# Reshaping a nanobody against a LytTR family regulator

The nanobody covers a helical face and the neighbouring loops of its target, a two-component transcriptional regulator of the LytTR family from Bacteroidota. This surface mixes nonpolar side chains with polar and charged ones.

Target sequence: MLKCLIVDDDLMARTAMENLCKRAENLEIAASFASAEEALQFLNNDRVDLIFLDVEMPGLSGIELMDRLSSFPHIIITSARTEYAYEAFEYQVVDYLKKPITFLRFQRAMEKVLDAERRIQKYKEEAKDVYIREEGKLVRISLDDILFFENLGDYVTIRTANGKRHIIHGTMKGIDSKMKDPRFVKVHRSYIINLDKIKDIEENTLVIAETVIPISRSHKQGLLNRLNFL

Starting nanobody: QVQLVESGGGLVQPGGSLRLSCAASGFTFDILYETWVRQAPGKGPEWIATIFEDGGTQYADSTKGRFTISRDNAKNTLYLQMTSLKPEDTALYYCARMAYDYSTGGYYYYRGPGTQVTVSS

The two are predicted to dock like this:
Amino acid sequence: MLKCLIVDDDLMARTAMENLCKRAENLEIAASFASAEEALQFLNNDRVDLIFLDVEMPGLSGIELMDRLSSFPHIIITSARTEYAYEAFEYQVVDYLKKPITFLRFQRAMEKVLDAERRIQKYKEEAKDVYIREEGKLVRISLDDILFFENLGDYVTIRTANGKRHIIHGTMKGIDSKMKDPRFVKVHRSYIINLDKIKDIEENTLVIAETVIPISRSHKQGLLNRLNFL
Amino acid sequence: QVQLVESGGGLVQPGGSLRLSCAASGFTFDILYETWVRQAPGKGPEWIATIFEDGGTQYADSTKGRFTISRDNAKNTLYLQMTSLKPEDTALYYCARMAYDYSTGGYYYYRGPGTQVTVSS
């Protein structure tokens, strides 16, 4: 369910847009304003996913509104004219709707918004980094740099390729559940390792960098199943 | 001259049915949607139903399932079929249009004078 604003100084234009929005199944009107100033005031305290924005308003224009946004909702511009399309292009708006706006054209614009939302979600799911809280600050760590996790009582240490050690409060179970990347495999009750960093494997141990890590009997077959043998 | 004229109102018993008509004339504009609104004595206007240019419809919860909006483009006439009428449906019913005028670049809302519906035994 996306939340939207409608910003247009013309009462009848706002009414027409509101009726289009009410037909949409995944769209909710958060507010409707006659001026850019009122919309900016609302946005100081609230967030929306989408703005239908008339660029032809007296006072503060729709273009000037976009300059003053502190957030980045999707924007669909509306106008009776096409002359503003060039200027709107530089603001990376999702679509430009020439009045009068039919439901078919509105629907196509909404499909572009939903496509943009799906791409943002997919990008987040393909993240290459994790953030940890260390000494009261958030620290970014690349997954490529992680050698292994080790349990130390109420804490977990993270060993990275540059030799640095990070210590976080947590459990190996918590780490295992949050790490969705398949390169990380639990090999012992106290160790989750990066498969890409294994130097060699012996009967009940493996080596990552210069560290010897035990392999528990219960985890050994799971580790071996993940390896490519020649 | 653009005109909307409603007809088909009257007195009906509870549980009864009526069909309202709204004849339109003089429109040379793009019509974006057509709607029925009612106003009971001493109350503000209440939206009932809308039909869009593509034929899609929307209904208010209070009348959904009992009232049906339709139109005949050849006759330039909008209809509201009302069934299972209740005393609380008593109101002045009027039709309206949202039109766009390319010469002015503006949206225009046109409303008829309404037709009275009274549901009473």

Residues are numbered sequentially along each chain, not by an antibody scheme. All structures and changes in binding described here are predictions rather than measurements. Each step makes one or more swaps in the template, the best design so far, and is compared with it.

## CDR2 and the middle of CDR3

What happens when the binder takes Phe52Ile in CDR2?

The variant comes out behind in the prediction, and the starting design remains the template. Binder Phe52 rests against Asn19 and Arg23 on the target helix, whereas the isoleucine variant cannot be placed reliably. A flat ring probably covers these side chains better than a smaller, branched group.

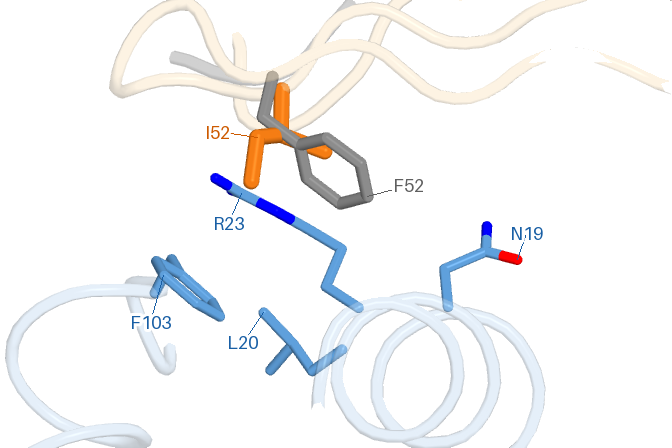
Phe52Ile is overlaid on the earlier pose near target Asn19, Leu20 and Arg23, with the old side chain gray, the new one orange and target residues blue. In every panel, a dashed line is a polar contact in that particular model; the text goes by what most predictions agree on, which may be fewer bonds.

How does Gly106Lys in the binder's CDR3 fare?

It comes out far ahead in the prediction and becomes the template. The glycine has no lasting contact with the target, and the lysine only grazes target Asp10. Their opposite charges may help, but so slight a contact does not explain so large a gain.

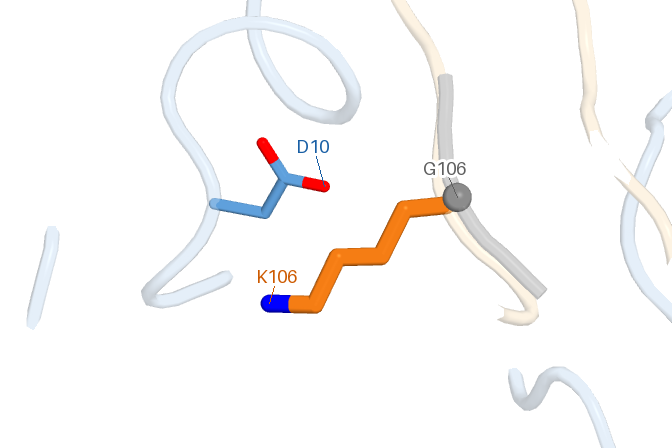
Gly106Lys is shown with target Asp10.

What does Glu53Val do in the binder's CDR2?

The prediction puts this step far behind. Binder Glu53 lies against target Thr102 and hydrogen-bonds to the backbone of target Phe103. Valine's side chain cannot make that bond, which may be why no dependable pose emerges.

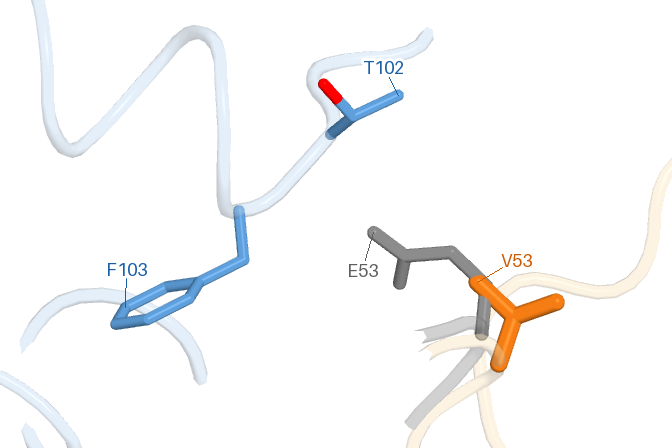
Glu53Val is shown beside target Thr102 and Phe103.

What if the binder takes Phe52Trp and Gly105Glu together?

The pair comes out far ahead in the prediction and joins Lys106 in the template. Binder Trp52 keeps the contacts with target Asn19 and Arg23, and its larger ring also reaches Leu20. Where binder Gly105 only brushes target Ala80, glutamate lies against Ala80 and Arg81 and forms a salt bridge with the arginine.

Elsewhere, binder Tyr33 loses its packing with target Ala16, binder Glu53 loosens from target Thr102, and binder Gln58 loses a hydrogen bond to the backbone of target Lys22. The new contacts appear to outweigh these losses, though neither swap can be credited alone.

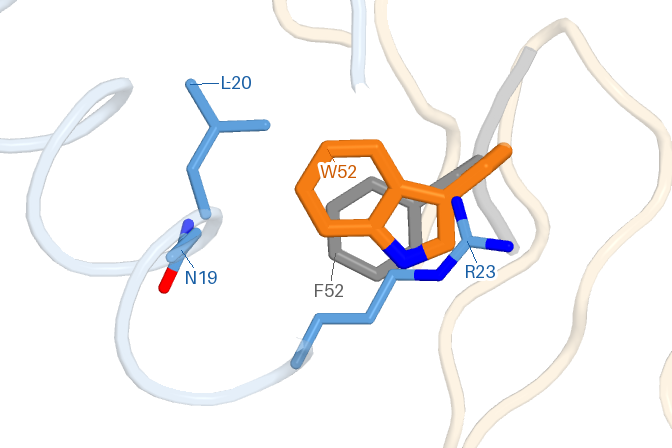
Phe52Trp is shown with target Asn19, Leu20 and Arg23.

Where do Glu105Asp and Tyr107Ser leave the binder?

They leave it far behind in the prediction, with no trustworthy pose. In the template, binder Tyr107 spans target Met12, Ala13, Ala16, Lys99 and Pro100 and hydrogen-bonds to the backbone of Ile101. Serine is probably too small to bridge helix and loop, and aspartate may reach target Arg81 less easily than glutamate. The two effects cannot be separated.

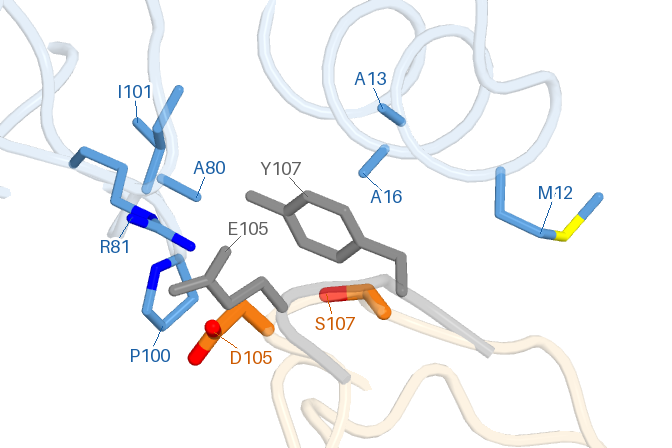
Tyr107Ser and Glu105Asp are overlaid on the earlier pose near target Met12, Ala16, Arg81, Pro100 and Ile101.

How does the binder respond to Glu53Tyr?

This swap comes out far behind in the prediction. Binder Glu53 now only skims target Thr102, while the tyrosine meets target Arg119 in a different pose. A lightly engaged position, it seems, is not necessarily free to take a bulky ring.

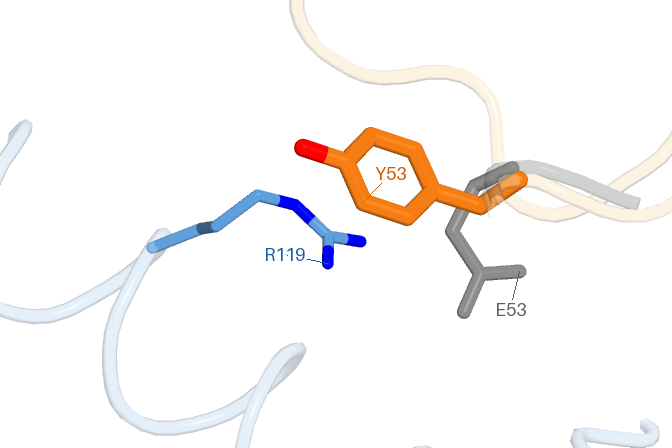
Glu53Tyr is shown near target Arg119, with the old binder overlaid on the new pose.

## Along the target helix

What follows from Met98Val in the binder's CDR3?

The design falls behind the template in the prediction. Binder Met98 nestles against target Met12 and Thr15, but valine holds no consistent contact. Its short side chain probably cannot reach the helix.

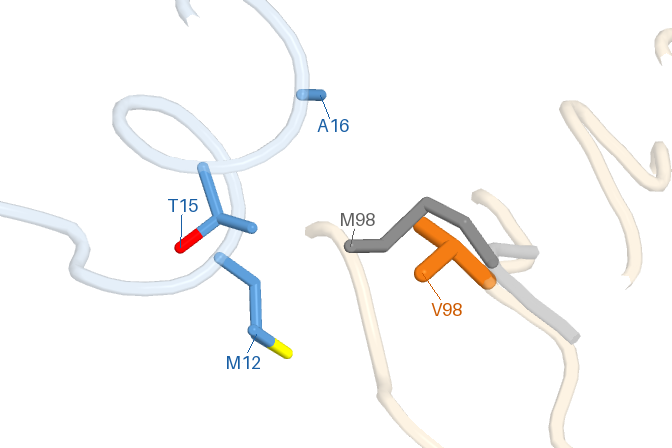
Met98Val is shown with target Met12, Thr15 and Ala16.

What comes of pairing Gln58Trp with Tyr100Ser in the binder?

Together they come out far behind in the prediction. In the template, binder Gln58 touches target Arg23, and binder Tyr100 covers target Lys99 and Pro100. The variant sits differently, with its tryptophan against target Thr82, Tyr96 and Lys98 and its serine lacking a stable partner. Either the added bulk or the lost ring could be responsible.

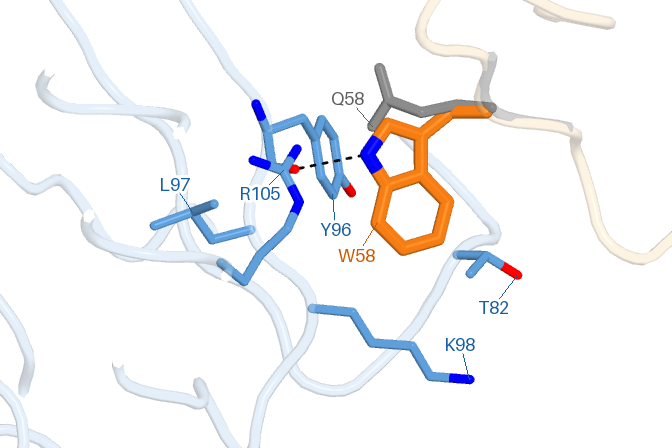
Gln58Trp is shown near target Thr82, Tyr96 and Lys98, with the old binder overlaid on the new pose.

How does the binder do with Trp52Gln?

It lands far behind in the prediction. Glutamine hydrogen-bonds to target Asn19 and still touches Arg23, but gives up tryptophan's contact with Leu20. Binder Tyr33 also loses its own hydrogen bond to target Asn19. Taken with the isoleucine result, this suggests that the site favors a broad aromatic face.

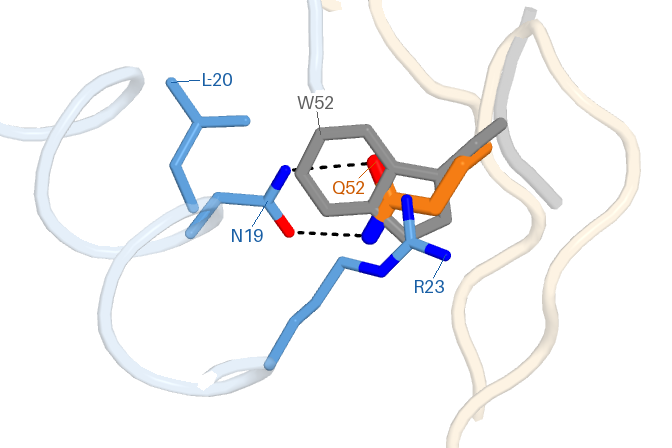
Trp52Gln is shown with target Asn19, Leu20 and Arg23.

What is the effect of the binder swaps Gln58Thr and Met98Ile?

The prediction places this pair far behind. Threonine keeps glutamine's contact with target Arg23, but isoleucine trades methionine's packing against target Met12 and Thr15 for glancing contact with Met12 and Ala16. Poorer packing is a plausible cause, although the threonine may contribute too.

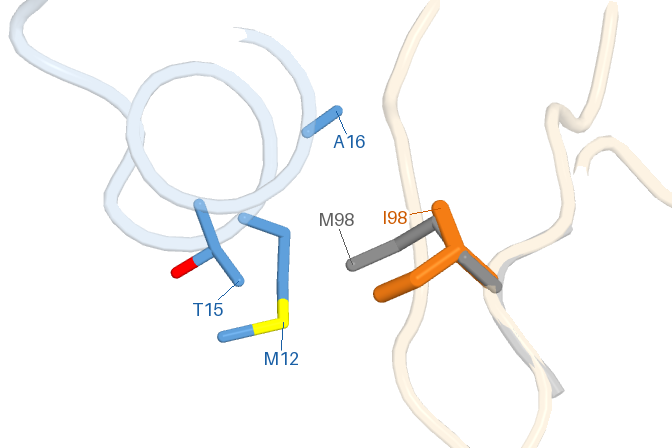
Met98Ile is shown with target Met12, Thr15 and Ala16.

And what about the binder's Gln58Ala on its own?

It comes out behind in the prediction. Glutamine leans on target Arg23, while alanine makes no sustained contact, so the longer side chain seems to add useful coverage of the arginine.

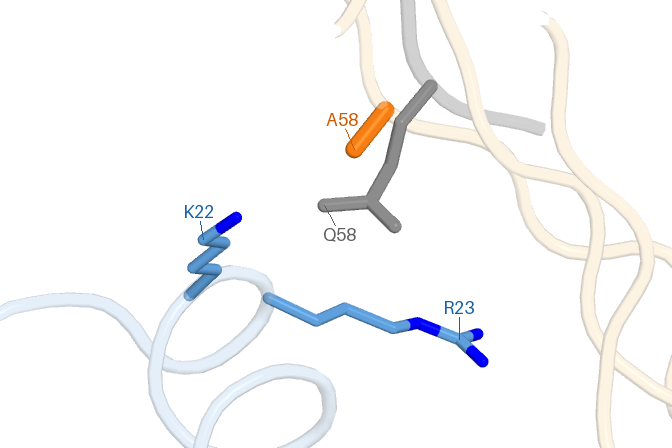
Gln58Ala is shown beside target Lys22 and Arg23.

## Between the helix and the loop around target Pro100

How do Leu32Phe in CDR1 and Met98Leu in CDR3 affect the binder?

This step ends far behind the template in the prediction. Binder Leu32 sits against target Pro100, whereas phenylalanine meets target Ala16 and Leu20. Binder Leu98 keeps target Met12 but exchanges Thr15 for Ala16. Both new residues still pack, so the contacts do not readily explain the loss or assign it to either swap.

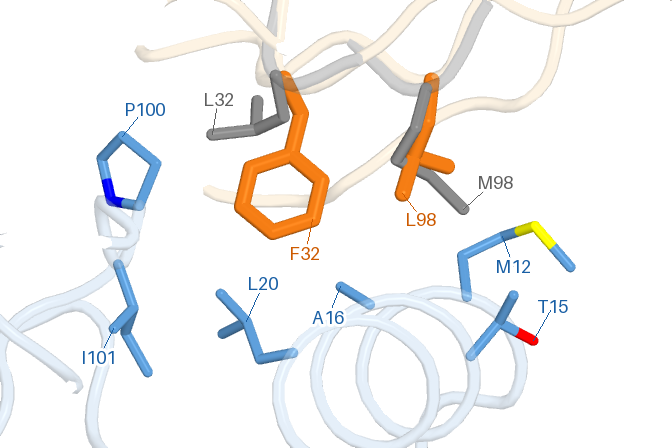
Leu32Phe and Met98Leu are shown with target Met12, Thr15, Ala16, Leu20 and Pro100.

What does Tyr107Trp do to the binder?

The variant comes out far behind in the prediction, and its placement is uncertain. The tyrosine fits between target Met12, Ala13 and Ala16 on one side and Lys99 and Pro100 on the other, bonding to the Ile101 backbone. Tryptophan is wider and lacks the hydroxyl, so it may spoil both the fit and the bond.

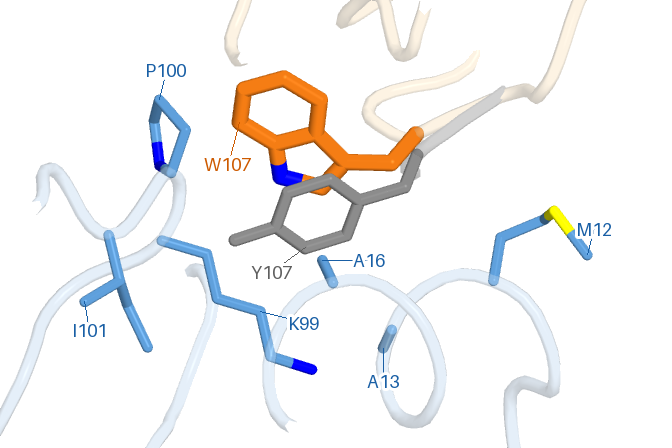
Tyr107Trp is overlaid on the earlier pose among target Met12, Ala13, Ala16, Lys99, Pro100 and Ile101.

What happens with Glu53Arg and Tyr100Arg in the binder?

The two come out behind in the prediction. In place of glutamate's faint touch on target Thr102, binder Arg53 lies against target Arg119, bringing like charges together. Binder Arg100 meets target Ile120 instead of tyrosine's partners, Lys99 and Pro100. Repulsion and lost ring packing may both matter, but the pose also changes, which obscures the cause.

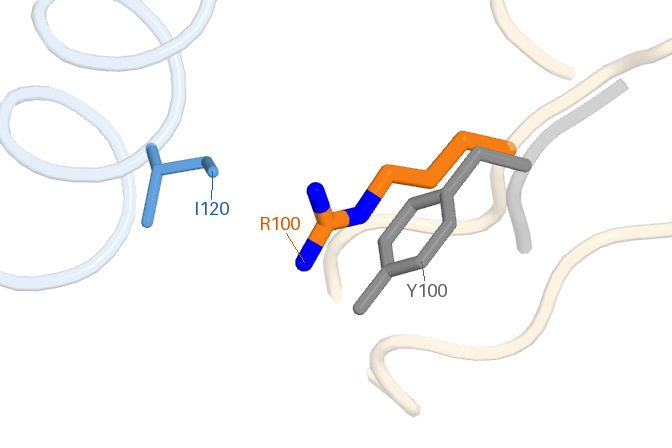
Tyr100Arg is shown near target Ile120, with the old binder overlaid on the new pose.

## The whole interface

The best design of the series carries Phe52Trp, Gly105Glu and Gly106Lys. It comes out far ahead of the start in the prediction, and its interface is modelled with confidence.

Its sequence: QVQLVESGGGLVQPGGSLRLSCAASGFTFDILYETWVRQAPGKGPEWIATIWEDGGTQYADSTKGRFTISRDNAKNTLYLQMTSLKPEDTALYYCARMAYDYSTEKYYYYRGPGTQVTVSS

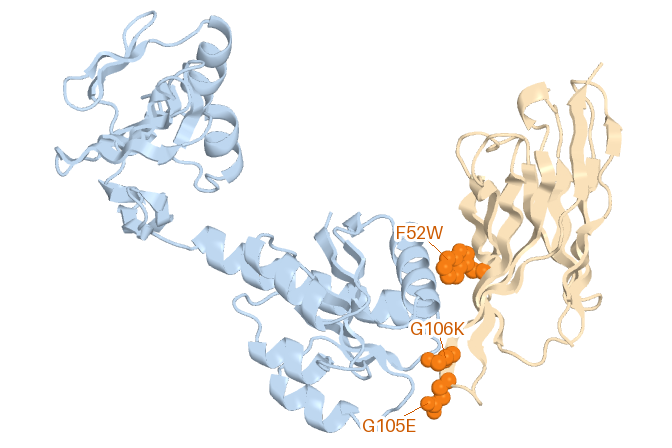
The whole complex is shown with the target pale blue, the binder pale orange and the side chains that differ from the start as orange spheres.

What does this target want from a binder?

Along the helix, the predictions favor a broad aromatic at binder position 52, with tryptophan covering target Asn19, Leu20 and Arg23. They also favor the reach of binder Met98 toward target Met12 and Thr15, and of binder Gln58 toward target Arg23. Binder Tyr107 links helix and loop through packing and a backbone hydrogen bond. The favored design also sets binder Glu105 against target Arg81 and binder Lys106 near target Asp10, though the glutamate is never tested alone and the lysine's benefit is largely unexplained.

Binder Leu32, Tyr100 and Tyr102 cover target Pro100, binder Tyr33 hydrogen-bonds to target Asn19, and binder Asp54 forms a salt bridge with target Arg23, but no step isolates their contributions. The predictions argue against removing the ring at binder position 52, shortening 58 or 98, enlarging 107, or replacing Glu53 with valine or tyrosine.